# Reshaping a minibinder against phosphinothricin N-acetyltransferase

A phenylalanine flanked by prolines is the landmark of this site on bacterial phosphinothricin N-acetyltransferase. Facing it is a helical minibinder of 65 residues.

Target: METEKQFTVRMAEEKDAEALLSIYSYYVKHTAVSFDYEVPSLLEFTEKMRDIKKRYPYLVVEESGEVRGYAYAAVFKERVAYDWSVETTIYLNPDYKGRGYGKALYEKLEELLRKQNIQNMNACIACIDVEDEYLTNDSPRFHHHMGFQMVGKFHKSGCKFGRWYDMIWMEKIIGDHREPPFPVCPVTEI

Starting binder: MLNVPMDTPKQQYNAMYLLAKIIAEELTGEERERGVRKLQRMTYAYRYAKTNEERKAAFERILGE

Folding the sequences together gives this model.
């Protein structure tokens, strides 16, 4: 039941940075969804957003004048051979899950990435066999629902709260891998 | 090989797009391999040149070889 309230998905703006950092801060402080030990400063967060926006979509979902979540794509690896692949990231306000926000964010993200001629979406996801107070399996299930498939798992590769977590990579192929590929168009030019 | 404007980032993107198309549709053998290598160098310059003028100059040099 994802149709109760109207919400919009739009490009993030720098004025959103404080609200987005507030959402991310929850995940840093209280979860293993993020492996950051320290919440970045507002300046660091804003600079990263600005850098991403030079080339890739950075989206927010907003309802009733309130930012409820965000998603973006970023460089997968810093060699041009990987230009057609991105790593995707999504965070939702933890109090507003189950509202269709994640689906709306990722659908718009994929739409824009296809227009850029991106071929591969890759997600790096913390996971654990038995859920605990710091991590559920919501993210792997969400990504699978969005059409991602698991490609690999690194066991006990991250440590937080004195506990070992696995890391998986999931992928979604969104292009035809033409040879040679057409170039990637920066999001600012689509 | 290409005779298109390359003064703006959009025009530079279009030059790469057209070269990729020519490579796939018109070139074979050694000429195709040379085309692919030119496109790879242009892709690098498109991503990493520090200014529009440097990118344009790189494209012109590569395509003139």
């Amino acid at each position: 039941m994802e149709t109760e309230k109207q919400f919009t998905v739009r490009m993030a703006e720098e004025k959103d940075a404080e609200a987005l950092l507030s959402i991310y801060s929850y995940y840093v402080k209280h979860t293993a969804v993020s492996f950051d030990y320290e919440v970045p400063s507002l300046l660091e967060f804003t600079e990263k957003m600005r850098d991403i926006k030079k080339r890739y979509p950075y989206l927010v979902v907003e309802e009733s004048g309130e930012v409820r979540g965000y998603a973006y794509a970023a460089v997968f690896k810093e060699r041009v051979a990987y230009d057609w692949s991105v790593e995707t990231t999504i965070y939702l306000n933890p109090d507003y899950k189950g509202r269709g926000y994640g689906k709306a964010l990722y659908e718009k993200l994929e739409e824009l990435l296809r227009k850029q001629n991106i071929q591969n979406m890759n997600a790096c996801i913390a996971c654990i066999d038995v859920e605990d107070e710091y991590l559920t399996n919501d993210s792997p299930r969400f990504h699978h629902h969005m059409g991602f498939q698991m490609v690999g798992k690194f066991h006990k590769s991250g440590c937080k709260f004195g506990r070992w977590y696995d890391m998986i990579w999931m992928e979604k192929i969104i292009g035809d891998h033409r040879e040679p590929p057409f170039p990637v168009c920066p999001v600012t030019e689509i | 090989m290409l005779n298109v404007p390359m003064d703006t980032p959009k025009q530079q993107y279009n030059a790469m797009y057209l070269l990729a198309k020519i490579i796939a549709e018109e070139l074979t053998g050694e000429e195709r391999e040379r085309g692919v290598r030119k496109l790879q160098r242009m892709t690098y310059a498109y991503r990493y040149a520090k200014t529009n003028e440097e990118r344009k100059a790189a494209f012109e040099r590569i395509l003139g070889e």

That phenylalanine, the target's Phe182, lies in a proline-rich loop spanning Arg178 to Glu189. A second target loop contributes Val80, Asp83 and Trp84, with Arg55 on a nearby helix. All structures and binding outcomes here are computed, and none has been tested experimentally. Each round mutates the incumbent, meaning the best design so far.

## Round 1: Ala20Glu/Tyr44Gln

Ala20Glu/Tyr44Gln is predicted to make the binder looser than the incumbent. The binder's Ala20, on helix 1, rests against target Phe182, while Tyr44 on helix 2 covers target Val80. The variant has no reliable pose, but putting polar groups against these hydrophobic residues is a plausible cost.

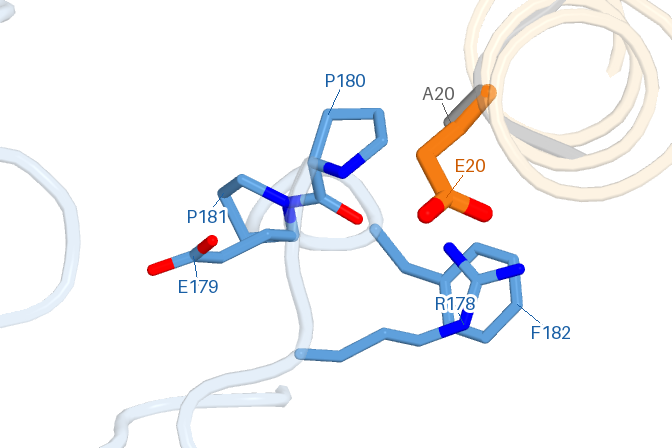
Ala20Glu laid onto the earlier pose near target Arg178 and Phe182, with the old side chain gray, the new one orange and target residues blue. In every panel, a dashed line is a polar contact in that particular model; the text counts only contacts that most of the models share.

## Round 2: Tyr13Asp/Leu39Phe

Tyr13Asp/Leu39Phe is expected to impair binding. Tyr13, on binder helix 1, lies along target Pro183, Val184 and Cys185 and hydrogen-bonds to the Pro183 backbone. Leu39, on helix 2, meets target Pro180. The new contacts are uncertain, though aspartate may be too short to replace the ring, and phenylalanine may crowd the proline.

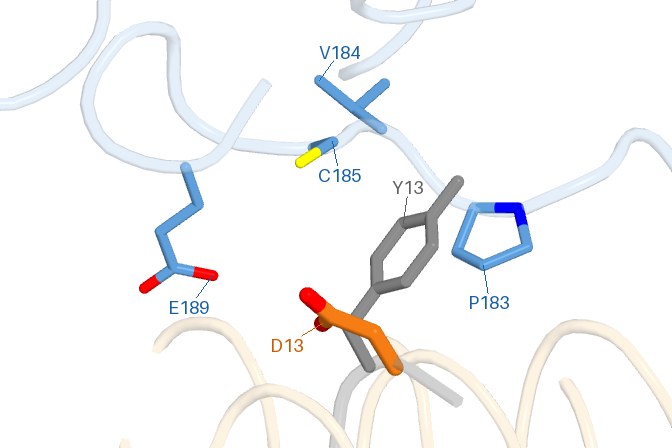
Tyr13Asp beside target Pro183, Val184 and Cys185.

## Round 3: Met16Tyr/Thr43Lys

Here is the call for Met16Tyr/Thr43Lys: predicted binding is down. Met16, on helix 1, sits against target Pro183, while Thr43 on helix 2 only grazes target Val80, Asp83 and Trp84. Lysine could in principle pair with that aspartate, but no convincing complex emerges. Partly burying a charge, or swapping flexible methionine for a rigid ring, might be responsible.

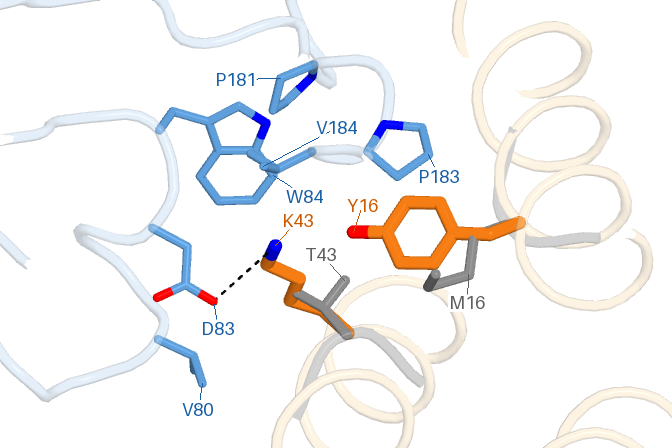
Met16Tyr/Thr43Lys near target Asp83, Trp84 and Pro183.

## Round 4: Tyr13Arg/Tyr44His

With Tyr13Arg/Tyr44His, the binder is predicted to rank below the incumbent. The original tyrosines cover the target's Pro183 stretch and Val80, respectively, and their replacements cannot be placed with confidence. Both charges have now fared poorly at binder position 13, suggesting a need for a neutral ring, although each came with a second mutation.

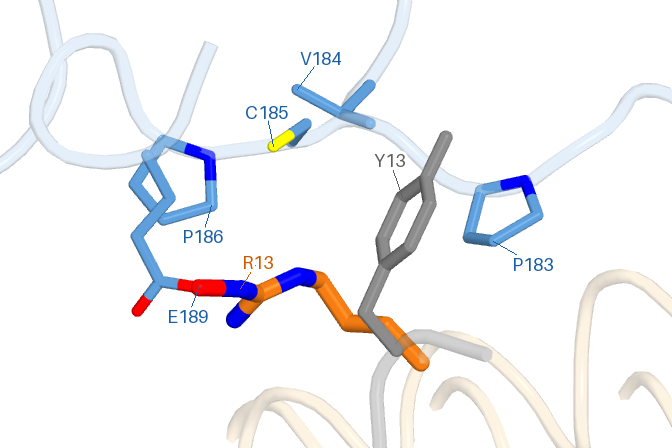
Tyr13Arg alongside target Pro183 to Pro186 and Glu189.

## Round 5: Met16Phe/Arg47Asp

Modelled binding with Met16Phe/Arg47Asp worsens. Arg47, on binder helix 2, forms a salt bridge with target Asp83 but also sits near the positive target Arg55. Aspartate might ease one repulsion only to create another, while phenylalanine may fit target Pro183 less well than methionine. Without a dependable pose, both remain guesses.

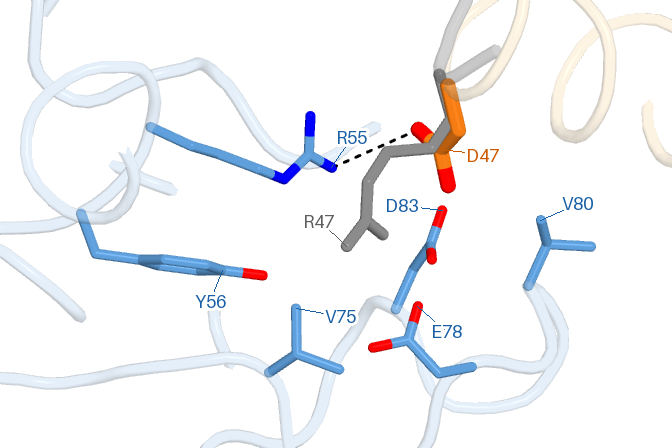
Arg47Asp among target Arg55, Val80 and Asp83.

## Round 6: Ala24Gly/Thr43Tyr

Ala24Gly/Thr43Tyr is predicted to make a far tighter binder, which becomes the incumbent. Where threonine hardly reached, Tyr43 nestles against target Val80, Asp83, Trp84 and Pro183 and hydrogen-bonds to Asp83. Gly24, on helix 1, skims the target much as alanine did.

Elsewhere, binder Tyr13 gains a hydrogen bond to target Asn117 while leaving Val184, and the binder's Ala20 backbone bonds to target Arg178. A ring bridging both target loops is an attractive explanation, but the glycine may contribute too.

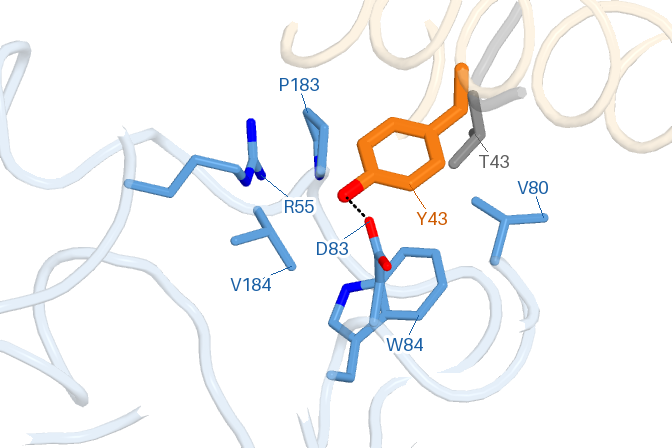
Thr43Tyr with target Val80, Asp83, Trp84 and Pro183.

## Round 7: Lys10Asp/Arg32Val

Lys10Asp/Arg32Val is expected to impair binding severely. Lys10, on helix 1, has no steady partner, but Arg32 on helix 2 donates a hydrogen bond to the backbone of target Glu179. Valine's side chain cannot do that, and losing positive charge may hurt near the target's glutamates. The variant's placement is too uncertain to confirm either idea.

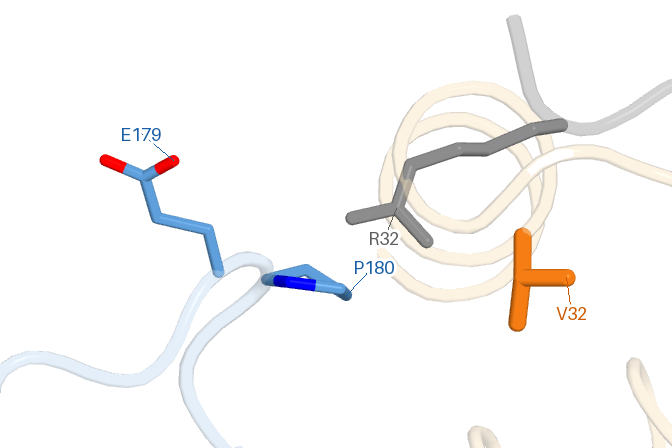
Arg32Val laid onto the earlier pose beside target Glu179 and Pro180.

## Round 8: Glu25Asp/Tyr46Phe

The call for Glu25Asp/Tyr46Phe is that predicted binding is up, and both mutations are kept. On helix 1, Glu25 only brushed target Arg178, whereas Asp25 forms a salt bridge with it, perhaps because the shorter side chain positions its charge better. On helix 2, position 46 goes from marginal contact to nothing steady.

Binder Pro9 now meets target Glu189, and binder Lys21 meets target Phe182. The binder's Tyr13 picks up target Pro186 but gives up Asn117 and Pro183, so the gain may involve more than the salt bridge.

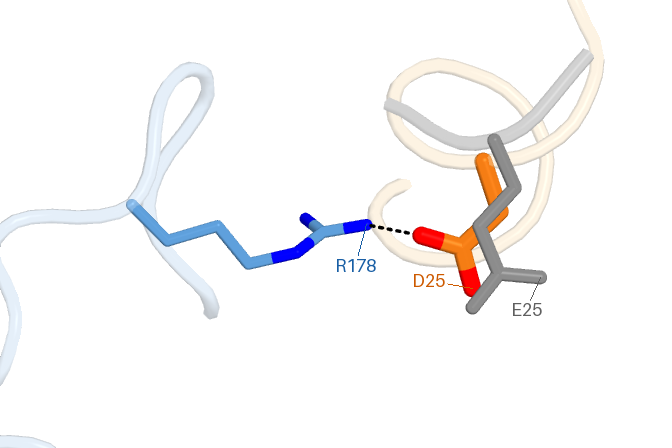
Glu25Asp next to target Arg178.

## Round 9: Arg34Glu/Val36Leu

With Arg34Glu/Val36Leu, the binder is predicted to rank alongside the incumbent, which stays. Both positions are on helix 2. Position 34 has no lasting target contact with either charge, and Leu36 leans on target Pro180 just as valine did. The extra carbon seems to be tolerated without adding much.

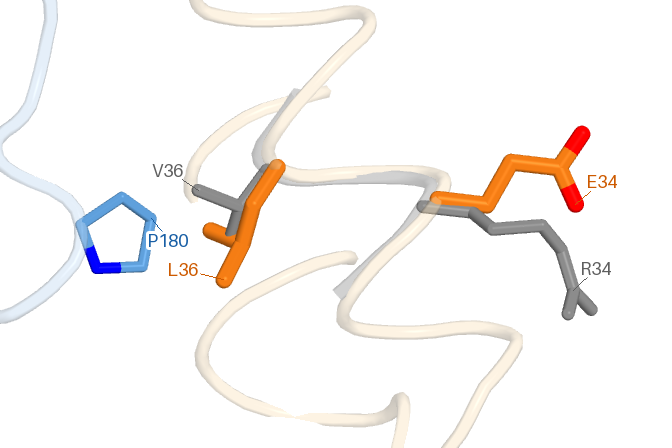
Arg34Glu/Val36Leu with target Pro180.

## Round 10: Ala20Leu/Lys21Asn

Computed binding with Ala20Leu/Lys21Asn worsens sharply. In the incumbent, both binder residues press against target Phe182 and hydrogen-bond through their backbones to target Arg178. No trustworthy pose results for the variant. Like glutamate earlier, leucine may be too large for so close an approach, while asparagine lacks lysine's long aliphatic stem.

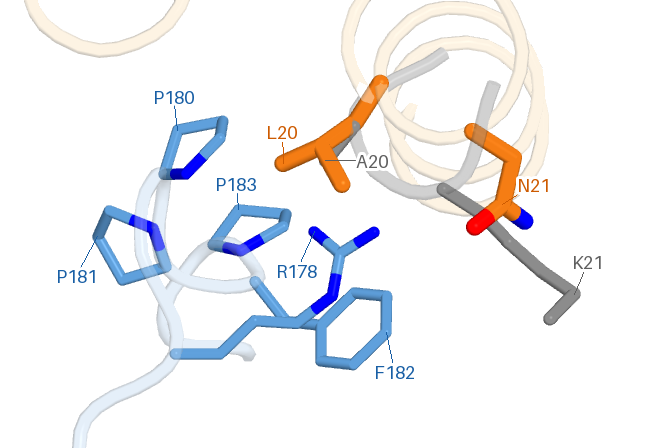
Ala20Leu/Lys21Asn facing target Arg178 and Phe182.

## Round 11: Tyr43Phe/Gly64Asn

Tyr43Phe/Gly64Asn is predicted to give a looser binder than the incumbent. Tyr43 at this stage hydrogen-bonds to target Arg55 and Asp83. Phe43 loses those bonds and its packing against target Val80, Asp83 and Val184, settling against Trp84, Pro181 and Pro183. Position 64, on helix 3, has no steady contact either way, so the missing hydroxyl is the likelier cause, though it is not tested alone.

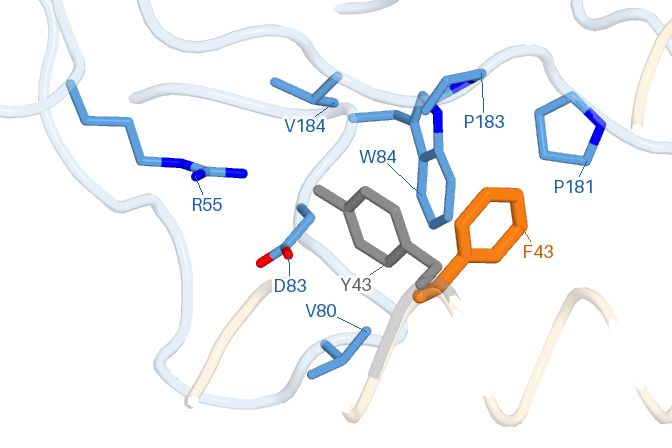
Tyr43Phe amid target Arg55, Asp83, Trp84 and Pro183.

## Round 12: Lys10His/Ile23Met/Arg32Gln/Arg47Gln

Lys10His/Ile23Met/Arg32Gln/Arg47Gln is expected to impair binding greatly. The binder's Lys10 and Ile23 make only glancing contacts, but its Arg32 bonds to the target's Glu179 backbone and its Arg47 pairs with target Asp83. Glutamine is shorter and neutral, so it may replace neither arginine well. With no settled pose, the blame cannot be divided.

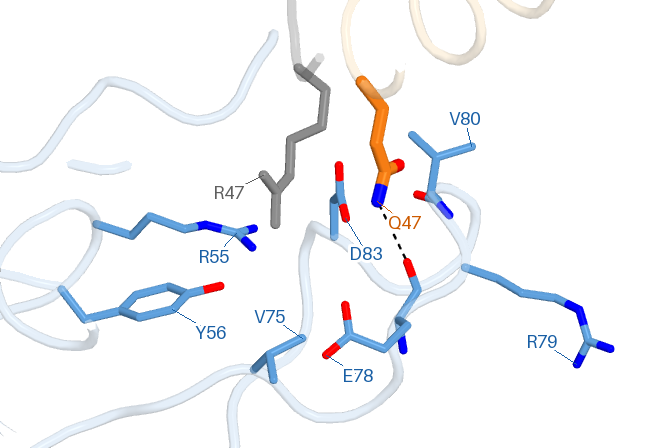
Arg47Gln near target Arg55, Val80 and Asp83.

## Round 13: Tyr17Met/Val36Leu/Tyr43Trp/Arg47Asp

For Tyr17Met/Val36Leu/Tyr43Trp/Arg47Asp, the call is that predicted binding is far down. Met17, on helix 1, retains the contacts with target Phe182 and Pro183, and Leu36 retains target Pro180. Trp43, however, lies against only target Trp84 and Pro181, without tyrosine's hydrogen bonds.

Asp47 gains a salt bridge to target Arg55 but now faces a like charge in target Asp83. Contacts also reshuffle along helix 1. The loss of favorable contacts with Asp83 plausibly outweighs the gains.

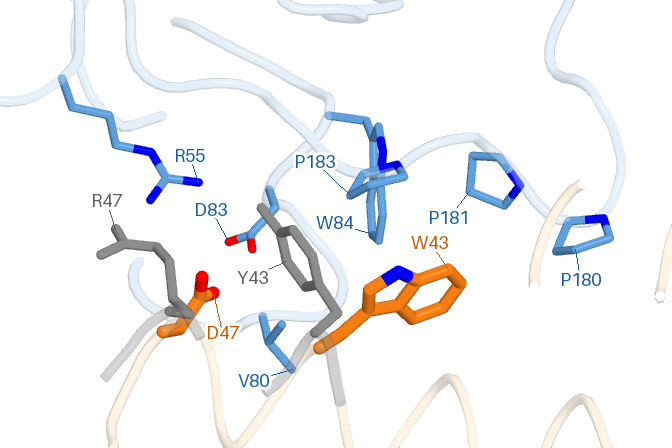
Tyr43Trp/Arg47Asp with target Arg55, Asp83, Trp84 and Pro181.

## Round 14: Pro9Ala/Asp25Glu/Tyr43Met/Arg47Lys

With Pro9Ala/Asp25Glu/Tyr43Met/Arg47Lys, the binder is predicted to rank far below the incumbent. These mutations alter the partners of target Glu189, Arg178 and Asp83 at once, and the new contacts are unresolved. Binder positions 25 and 47 keep their charges but change reach, while methionine offers neither the ring nor the hydroxyl of Tyr43. Any of these could matter.

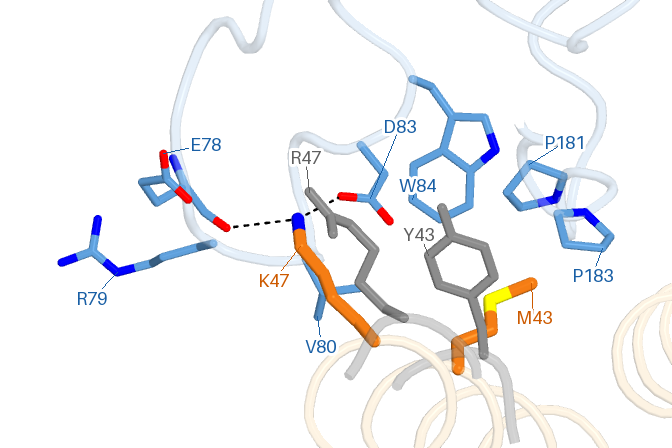
Tyr43Met/Arg47Lys beside target Val80, Asp83 and Trp84.

## Round 15: Pro9Leu/Gln11Glu/Arg41Gln/Tyr48Val

Modelled binding with Pro9Leu/Gln11Glu/Arg41Gln/Tyr48Val improves, making this the incumbent. Leu9, on helix 1, keeps proline's contact with target Glu189 and also reaches Pro186. Binder positions 11 and 41 have no steady contact before or after, and Val48 gives up only a faint touch on target Glu78 and Val80.

Binder Lys10 and Tyr13 gain hydrogen bonds to the target backbone at Glu189 and Pro183, respectively. Meanwhile, binder Val36 leaves target Pro180, and target Arg55 loses its bond to Tyr43 and its packing with Arg47. Better coverage of the loop's far end may explain the gain, though no mutation is isolated.

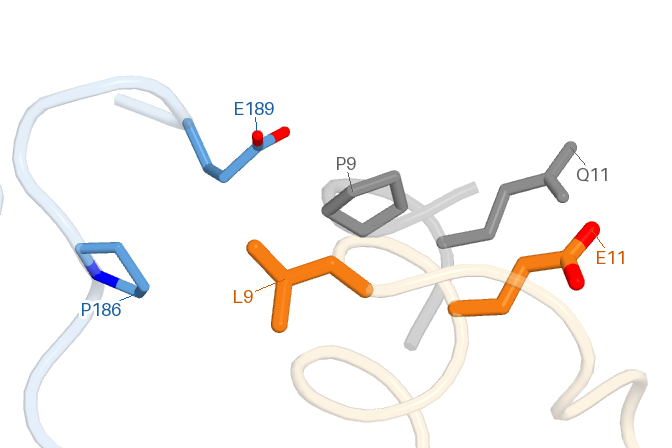
Pro9Leu/Gln11Glu near target Pro186 and Glu189.

## Round 16: Tyr43Phe/Phe46Asn

Tyr43Phe/Phe46Asn is predicted to make the binder far looser. Phe43 again loses target Val80, Asp83 and Val184. Phe46 rests on target Pro186 in this incumbent, and the smaller, polar Asn46 drops that contact. Binder Arg47 picks up target Glu78, but the hydrogen bonds gained in round 15 disappear, as does Leu9's contact with target Glu189. Weakening the hold on both loops could explain the size of the drop.

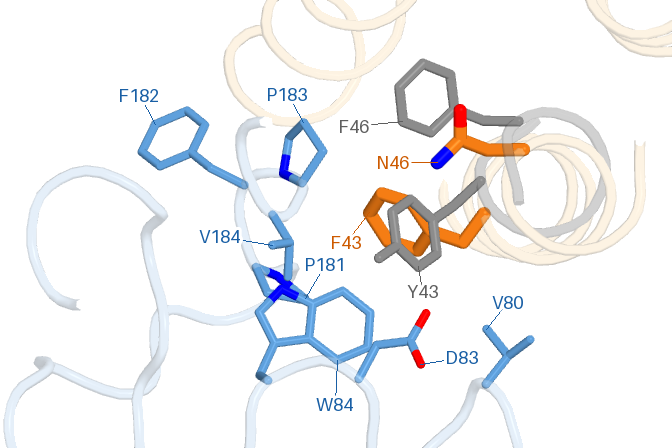
Tyr43Phe/Phe46Asn with target Val80, Asp83, Trp84 and Pro183.

## The resulting design and what the target wants

The best design comes from round 15 and is predicted to bind far better than the start, with a confidently modelled interface. It carries Pro9Leu/Gln11Glu/Ala24Gly/Glu25Asp/Arg41Gln/Thr43Tyr/Tyr46Phe/Tyr48Val.

Final binder: MLNVPMDTLKEQYNAMYLLAKIIGDELTGEERERGVRKLQQMYYAFRVAKTNEERKAAFERILGE

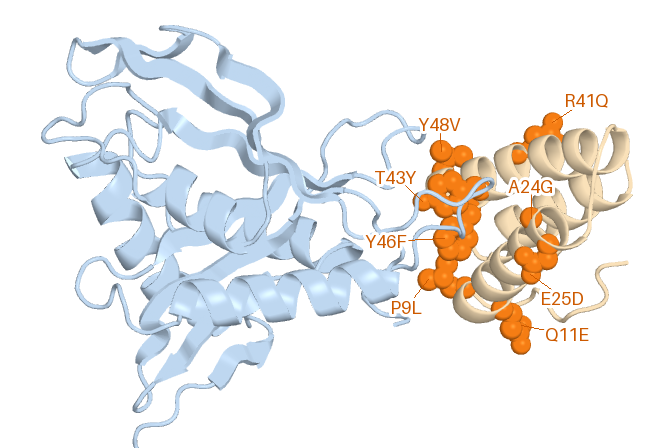
The final complex, with the target pale blue, the binder pale orange and side chains that differ from the start as orange spheres.

The predictions favor tyrosine at binder position 43, its ring spanning both target loops and its hydroxyl bonding to target Asp83. They also favor nonpolar surface along target Pro180 to Pro186, supplied by binder Leu9, Tyr13, Met16, Tyr17, Ile23, Leu39 and Phe46. A small Ala20 and the neighboring Lys21 meet target Phe182, while Tyr44 covers target Val80. Around that core, the favored polar pairs are binder Asp25 with target Arg178, binder Arg47 with target Asp83, and binder Arg32 and Lys10 with the target backbone.

Because mutations always came in groups, the cautions are inferences. The predictions argue against replacing the binder's Tyr43, even with another aromatic, and against charge at position 13, rings at 16, bulk at 20 or losing the arginines at 32 and 47.